Researcher: The target is a metalloregulator ArsR/SmtB family transcription factor from Nicoliella spurrieriana: MLSNINRLKILYLLDGQALSVNQIAEAIQLEQSAVSHQLKILRDFQLVNVNQVGKNKEYQVDDPHIFDIINEAVEHSDHVMRGVEHGK

The starting antibody Fv, with heavy (HC) and light (LC) chains each numbered sequentially: VH: EVQLVESGAEVKKPGSSVKVSCMASGGTFSTQGFSWVRQAPGQGLEWMGGIFVRSGTTNYAQKFQGRVTITADASTSTVYMELSSLRSEDTAVYYCARIEIVDSGFKITDTLDVWGQGTTVTVSS VL: QSALTQPASLSGSPGQSITISCSGSSSNYRRLDAVSWYQQHPGKAPKLIIYDDSKRPSGVSDRLSGSKSGTTASLTISGLQAEDEADYYCSSNKYFFKSVFGGGTKLTVL

This is the structural model for those sequences.
Amino acid sequence: MLSNINRLKILYLLDGQALSVNQIAEAIQLEQSAVSHQLKILRDFQLVNVNQVGKNKEYQVDDPHIFDIINEAVEHSDHVMRGVEHGK
Amino acid sequence: EVQLVESGAEVKKPGSSVKVSCMASGGTFSTQGFSWVRQAPGQGLEWMGGIFVRSGTTNYAQKFQGRVTITADASTSTVYMELSSLRSEDTAVYYCARIEIVDSGFKITDTLDVWGQGTTVTVSS
Amino acid sequence: QSALTQPASLSGSPGQSITISCSGSSSNYRRLDAVSWYQQHPGKAPKLIIYDDSKRPSGVSDRLSGSKSGTTASLTISGLQAEDEADYYCSSNKYFFKSVFGGGTKLTVL
Repeated sequence: MLSNINRLKILYLLDGQALSVNQIAEAIQLEQSAVSHQLKILRDFQLVNVNQVGKNKEYQVDDPHIFDIINEAVEHSDHVMRGVEHGK
Repeated sequence: EVQLVESGAEVKKPGSSVKVSCMASGGTFSTQGFSWVRQAPGQGLEWMGGIFVRSGTTNYAQKFQGRVTITADASTSTVYMELSSLRSEDTAVYYCARIEIVDSGFKITDTLDVWGQGTTVTVSS
Repeated sequence: QSALTQPASLSGSPGQSITISCSGSSSNYRRLDAVSWYQQHPGKAPKLIIYDDSKRPSGVSDRLSGSKSGTTASLTISGLQAEDEADYYCSSNKYFFKSVFGGGTKLTVL
């Protein structure tokens, strides 16, 4: 799960804020379809949820305590995690 | 090299609106984002909101929600900030600034790397 | 009232080093996001001097350095010069969805 750098960026973008697919795609410079795919994975693992806000769907992190784990892993394994993403 | 030039000083009455312009030169306007930041006399910097031109996406500070509108006109490479229902507390210098997206490898954040010269708006009866 | 706390004023002598702090309250922050620092001379617009905690834009002196730990960021200016006399603001930014500035620090070079 955390080995994908784009999913990690999406999780950090959603730390303390709710964002639409369009806002996320603009931030990480990916196509909306690619972002939607990553959000589906994150939602299937119950890391994010979605709410309807007016005409737009907004995503947010389910339990922000996940960042306690993620921050620790990123600090210890920063090079390895980026290497695993490219090492397919 | 992006440069930002703002419109001239304004004197307004309470209850009116002001619309400040910010003309960008250099770079590609349609791929850029801009923030508005104000500074009351003797006070610090206060973020008001911003816009990304391509998507038209805006975000406003809660304090200004409902009173501020930020727009962009690609044909003139100009960003606008309109503040309505003016009060004496809105007397300030209003800066536009370009948003630079910062990719730290695992996080995406931003910073304000180019600033306009500021527009003084005075609200008095 | 700012969510980022800076000392209101600091002073130093030419040639000395000085450090300006920028602290987020624990009630508002688990950690600071990417921190930027801005320098503002009287009558002038702010100028970006540090971004992403410690990076310098092109043309900014290496006498200016930034660091961050937890909820506190620091700007250090070594070899103080008269031109360093200015107001300094920190900012903790998420992408496009909130820019928060510290209250500012007036630096005097005596």

Modeller: All structures and outcomes here are computed predictions, not measurements.

Researcher: HC Asp103 forms a salt bridge with target Lys9, and HC Phe106 rests against target Tyr12 and Val74. With Asp103→Tyr and Phe106→Glu, does binding drop?

Modeller: Yes, predicted binding drops, and no reliable pose emerges. Losing a charge pair and putting a carboxylate against a hydrophobic patch could each be costly.

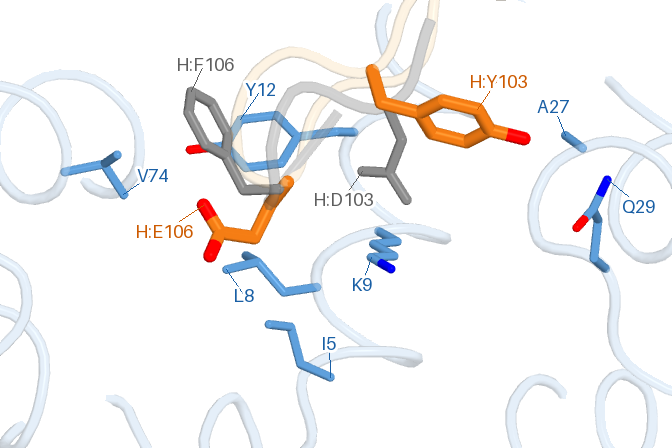
HC Phe106→Glu and Asp103→Tyr near target Lys9, Tyr12 and Val74, with old side chains gray, new ones orange and target residues blue. Only one of the repeated predictions is pictured each time, with dashes for its possible hydrogen bonds; only those that persist from model to model count as bonds in the text.

Researcher: HC Phe52 touches target Glu26, LC Lys94 hydrogen-bonds to target Asp15's backbone, and LC Tyr95 contacts target Leu13 and Ala27. What happens with Phe52→Met, Lys94→His and Tyr95→Phe?

Modeller: Predicted binding stays put, so the baseline, our best design so far, stands. Met52 and Phe95 preserve those contacts, and His94 bonds to the backbone of target Tyr12 and Asp15. The replacements seem to do equivalent jobs.

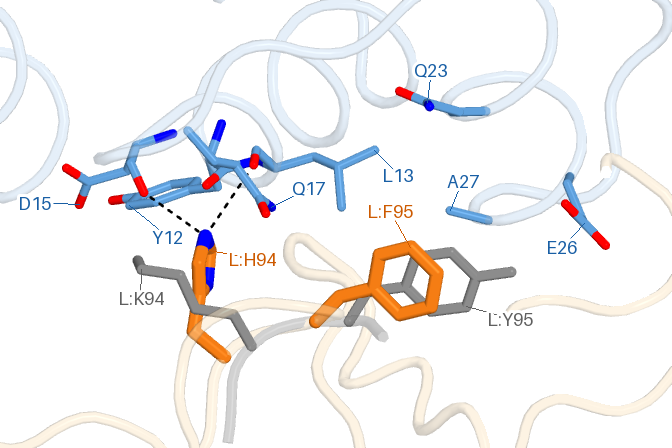
LC Tyr95→Phe and Lys94→His near target Tyr12, Leu13, Asp15 and Ala27.

Researcher: HC Ile108 lies against target Lys9 and Ala27. How do HC Ile108→Trp, HC Phe52→Tyr and LC Tyr95→Phe affect the favourability of binding?

Modeller: It goes down sharply in the prediction, leaving no trustworthy pose. Phe95 was just tolerated, and Tyr52 adds only a hydroxyl, so I suspect the bulky tryptophan.

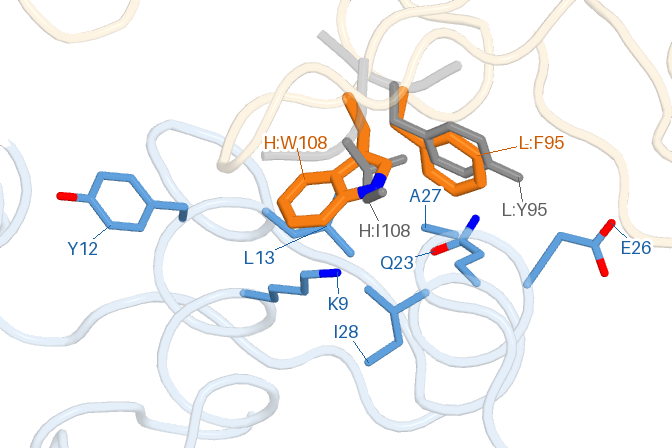
LC Tyr95→Phe and HC Ile108→Trp near target Lys9, Leu13 and Ala27.

Researcher: HC Gly105 grazes target Ile5 and Lys9, and LC Arg31 pairs with target Glu75. Would Gly105→Phe and Arg31→Lys, plus HC Phe52→Leu, change binding?

Modeller: Yes, it is predicted to weaken, and the placement becomes uncertain. Replacing glycine with a large ring is the most drastic change, but the three effects can't be separated.

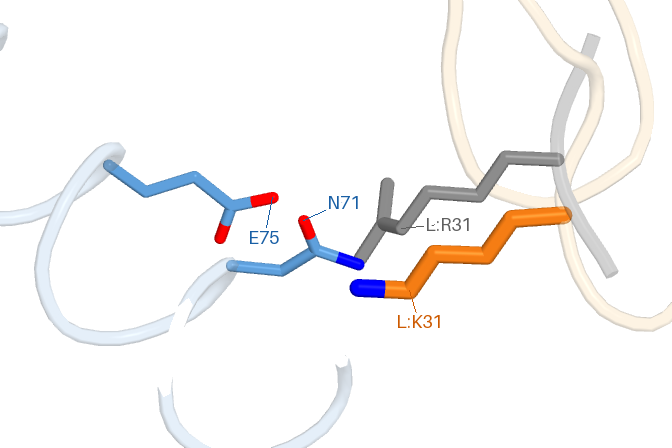
LC Arg31→Lys near target Asn71 and Glu75.

Researcher: HC Thr57 brushes target Asn22, Gln23 and Glu26, while LC Phe97 has no steady partner. Do Thr57→Ser and Phe97→Ser gain or lose affinity?

Modeller: Neither; predicted affinity is conserved and the baseline remains. Ser57 stays in light contact, and Ser97 hydrogen-bonds to target Gln17. Such a peripheral bond may simply replace one to water.

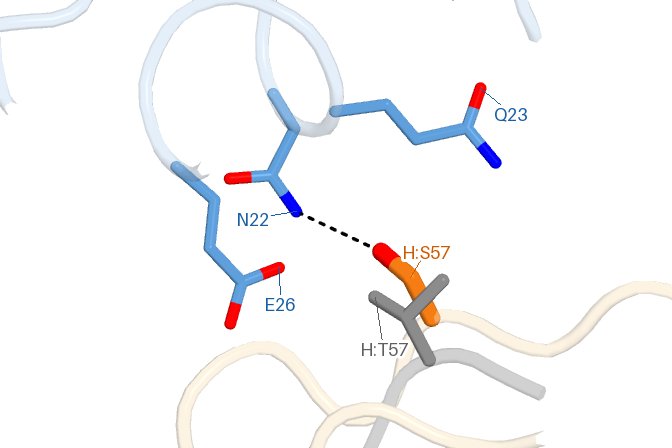
HC Thr57→Ser near target Asn22, Gln23 and Glu26.

Researcher: Would HC Gly105→Asn alone, at that glycine skirting target Ile5 and Lys9, be worth keeping?

Modeller: No, predicted binding declines steeply, with no dependable pose. The loop may need glycine's backbone freedom or lack room for a side chain, which also fits the Phe105 round.

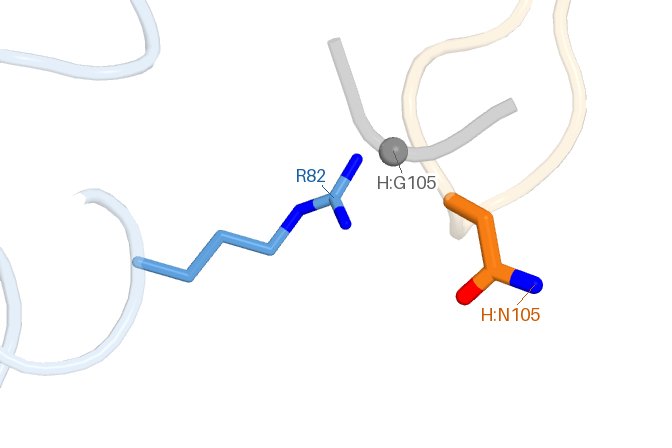
HC Gly105→Asn near target Arg82, with the variant laid onto the baseline pose.

Researcher: Consider HC Phe52→Gly, removing the ring against target Glu26, with Phe97→Tyr at the unengaged LC position. Does binding drop?

Modeller: No, it holds steady in the model, and the baseline is unchanged. Gly52 scarcely reaches Glu26, but Tyr97 and HC Arg54 gain hydrogen bonds to it, possibly compensating.

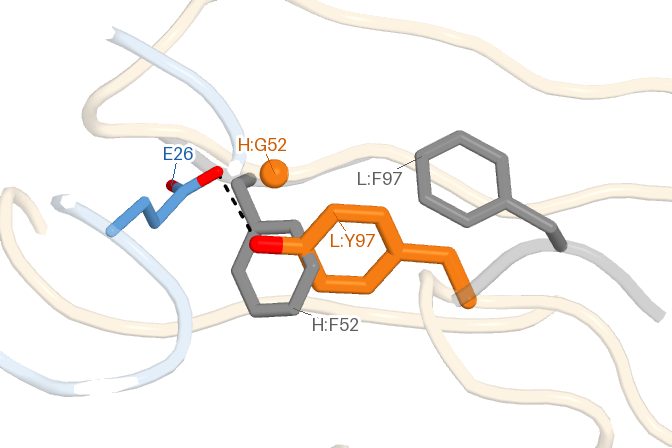
LC Phe97→Tyr and HC Phe52→Gly near target Glu26, with the old binder laid onto the new pose.

Researcher: What happens with HC Phe106→Leu, replacing the ring against target Tyr12 and Val74?

Modeller: Predicted binding barely moves, so Phe106 stays. Leucine retains Val74 but loses Tyr12, suggesting that an aromatic ring is dispensable here.

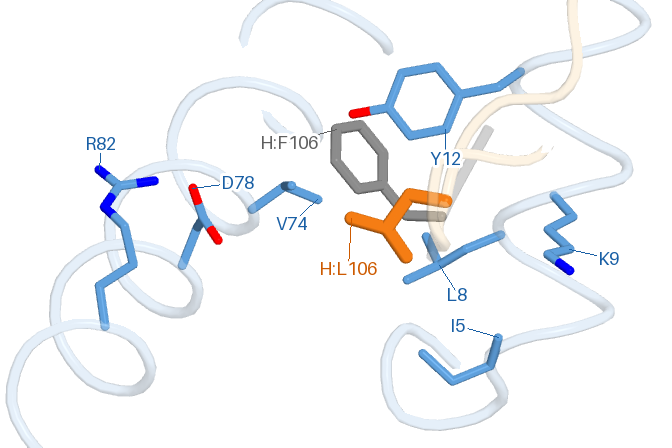
HC Phe106→Leu near target Leu8, Tyr12 and Val74.

Researcher: LC Arg30 forms a salt bridge with target Asp15. How is binding affected by LC Arg30→Met together with HC Thr57→Ile near target Gln23 and HC Ile108→Leu against target Lys9 and Ala27?

Modeller: Its predicted favourability goes down, and the pose is unresolved. The lost charge, leucine's different branching or a hydrophobic group beside polar residues could be responsible.

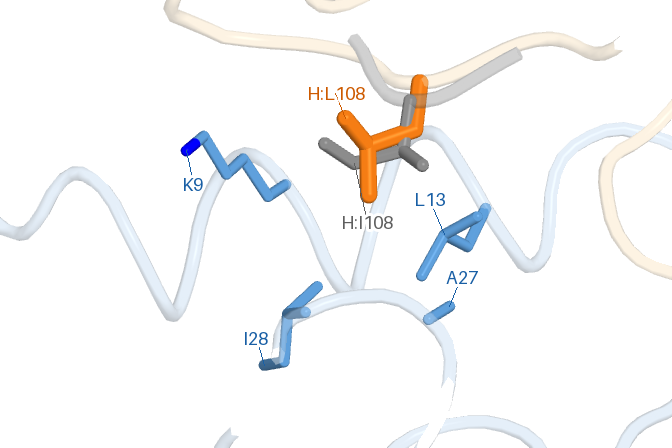
HC Ile108→Leu near target Lys9, Leu13, Ala27 and Ile28.

Researcher: Would HC Thr57→Ser with HC Phe106→Val, at those same sites by target Gln23 and by Tyr12 and Val74, bind any differently?

Modeller: Yes, more strongly by prediction, and this becomes the baseline. Ser57 settles against Gln23. Val106 contacts target Leu8, Ala73, Val74 and Ser77, and LC Asp33 gains a hydrogen bond to Tyr12. The compact valine may let the loop seat more closely, though neither mutation is tested alone.

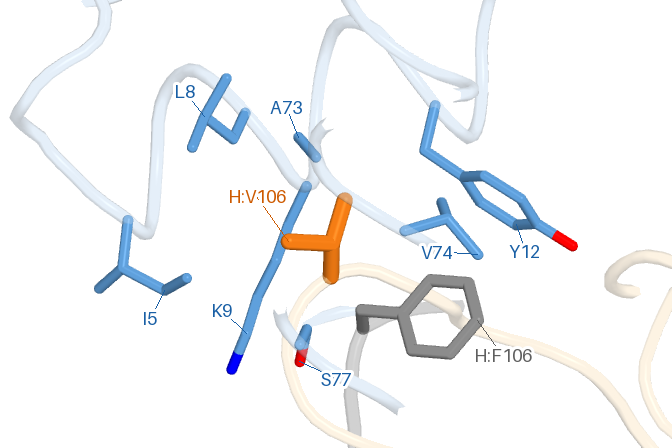
HC Phe106→Val near target Leu8, Ala73, Val74 and Ser77.

Researcher: HC Ile108 now nestles among target Lys9, Leu13, Ala27 and Ile28. Does Ile108→Thr gain or lose affinity?

Modeller: It loses predicted affinity. Threonine retains only Ala27, the pose shifts, and LC Asp33 and Lys94 lose target Tyr12. Isoleucine's hydrophobic shape probably anchors the interface, consistent with the tryptophan and leucine rounds.

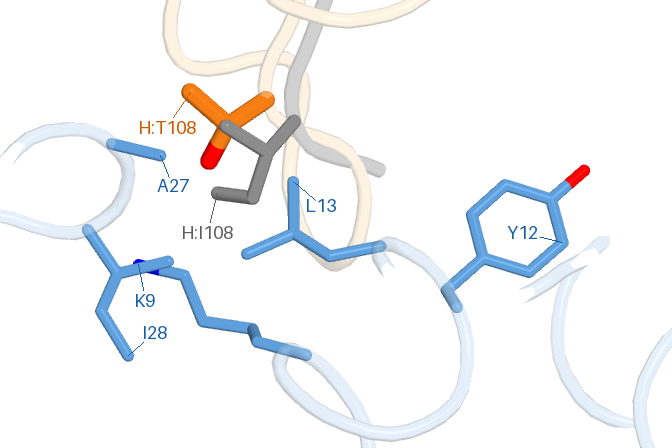
HC Ile108→Thr near target Lys9, Leu13, Ala27 and Ile28.

Researcher: HC Ser55 and LC Tyr95 hydrogen-bond to target Glu26, and LC Asp33 to target Tyr12. Are Ser55→Thr, Tyr95→Phe and Asp33→Glu worth keeping?

Modeller: Not especially; predicted binding barely changes. Glu33 keeps its bond and Phe95 still lies against target Leu13 and Ala27. Both bonds to Glu26 disappear, perhaps offset by its new salt bridge with HC Arg54.

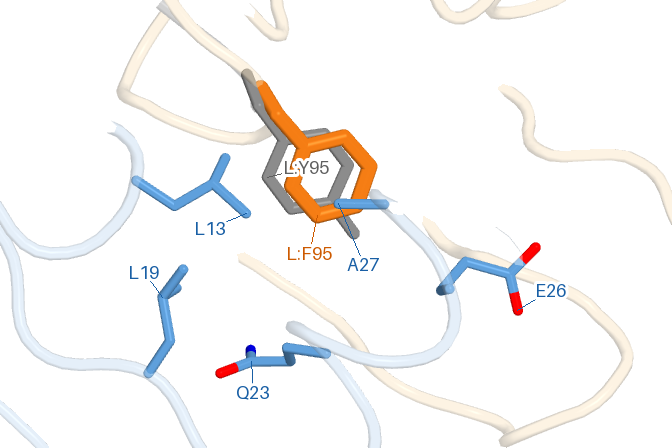
LC Tyr95→Phe near target Leu13, Glu26 and Ala27.

Researcher: LC Asn28 makes no steady target contact. Does binding drop with Asn28→Asp?

Modeller: No, predicted binding climbs, giving a new baseline. Asp28 has no steady contact either. LC Tyr95 trades target Leu13 for Gly16 and Gln17, and LC Phe96 picks up Leu13. The effect may be indirect; the contacts don't explain it.

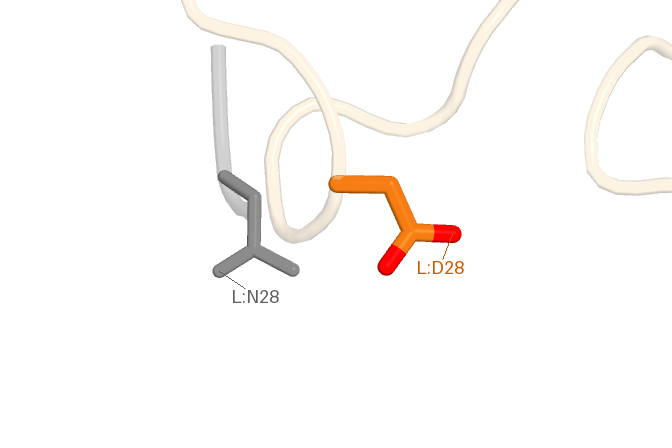
LC Asn28→Asp, with the old binder laid onto the new pose and no target residue close enough to draw.

Researcher: HC Arg54 skims target Glu26, HC Lys107 lies on target Tyr12 and Val74, and LC Tyr95 meets target Gly16 and Gln17. What happens with Arg54→Lys, Lys107→Phe and Tyr95→His?

Modeller: Predicted binding decreases greatly. His95 bonds to the backbone of target Asp15 and Gly16, but Phe107 loses Val74 and the pose shifts. HC Ile108 loses target Leu13, and LC Asp33 its bond to Tyr12. Disturbing this core probably outweighs the new bonds.

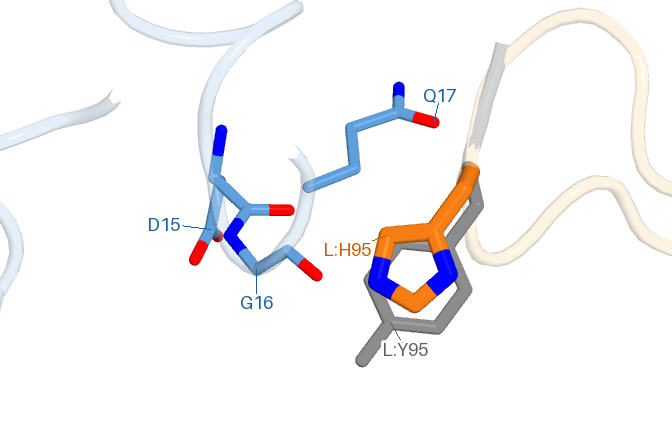
LC Tyr95→His near target Asp15, Gly16 and Gln17.

Researcher: HC Phe52 touches target Glu26, HC Val53 has no steady partner, and LC Phe97 now meets target Gln23. How do Phe52→Tyr, Val53→Leu and Phe97→Thr affect binding?

Modeller: Its predicted favourability goes up, and all three enter the baseline. Tyr52 keeps Glu26, Leu53 grazes it, and Thr97 brushes target Gln17. HC Arg54 gains hydrogen bonds to Glu26 and the backbone of target Leu30, so a better seated loop may explain the gain.

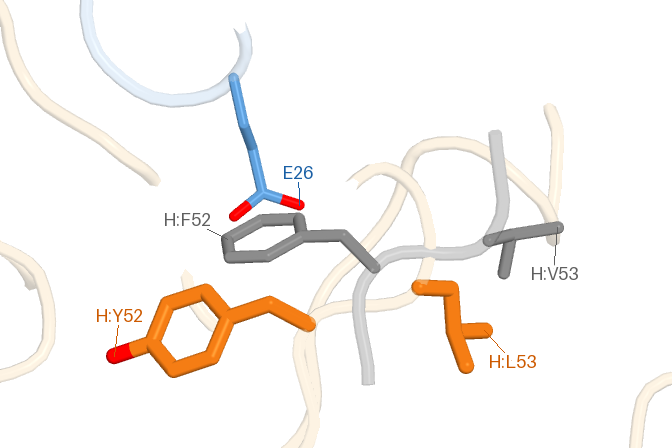
HC Phe52→Tyr and Val53→Leu near target Glu26.

Researcher: HC Ser104's backbone bonds to target Ser77, LC Arg30 now engages target Phe67 and Asp68, and LC Phe96 covers target Leu19. Would Ser104→Val, Arg30→Val and Phe96→Asn change binding?

Modeller: Yes, the model has it binding more weakly. Asn96 retains Leu19 and bonds to target Gln17, but neither valine holds a contact, and LC Lys68 loses its salt bridge to target Asp78. Those losses likely dominate.

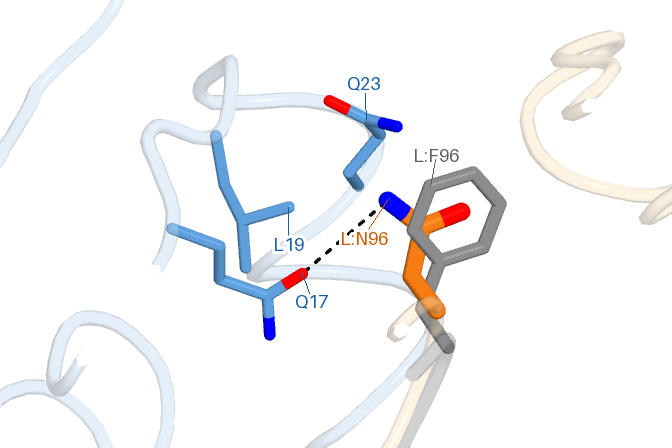
LC Phe96→Asn near target Gln17, Leu19 and Gln23.

Researcher: Which design is best overall?

Modeller: The one carrying HC Phe52→Tyr, Val53→Leu, Thr57→Ser and Phe106→Val with LC Asn28→Asp and Phe97→Thr. It has a confident modelled interface and is predicted to bind far better than the start.

Its sequence is: VH: EVQLVESGAEVKKPGSSVKVSCMASGGTFSTQGFSWVRQAPGQGLEWMGGIYLRSGSTNYAQKFQGRVTITADASTSTVYMELSSLRSEDTAVYYCARIEIVDSGVKITDTLDVWGQGTTVTVSS VL: QSALTQPASLSGSPGQSITISCSGSSSDYRRLDAVSWYQQHPGKAPKLIIYDDSKRPSGVSDRLSGSKSGTTASLTISGLQAEDEADYYCSSNKYFTKSVFGGGTKLTVL

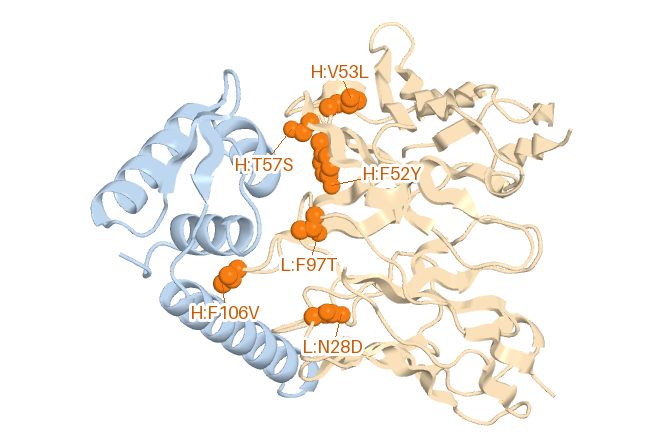
The final complex, with the target pale blue, the binder pale orange and side chains differing from the start as orange spheres.

Researcher: What does this target want from a binder?

Modeller: The predictions favor a closely fitted hydrophobic core: isoleucine at HC 108 against target Leu13, Ala27 and Ile28, a compact aliphatic residue at HC 106 against target Leu8 and Val74, and glycine at HC 105. Target Tyr12 is held by HC Lys107 and LC Asp33 and Lys94, while tyrosine or phenylalanine suits LC 95.

Around that core, they favor complementary charges, with HC Asp103 facing target Lys9 and LC Arg30 and Arg31 facing target carboxylates. Hydrogen-bonding residues at HC 54, 55 and 57 suit target Gln23 and Glu26, and aspartate at LC 28 appears to help indirectly.

They argue against replacing HC Gly105 or Ile108 and, less certainly because those mutations came in groups, against removing salt bridges or putting a charge at HC 106.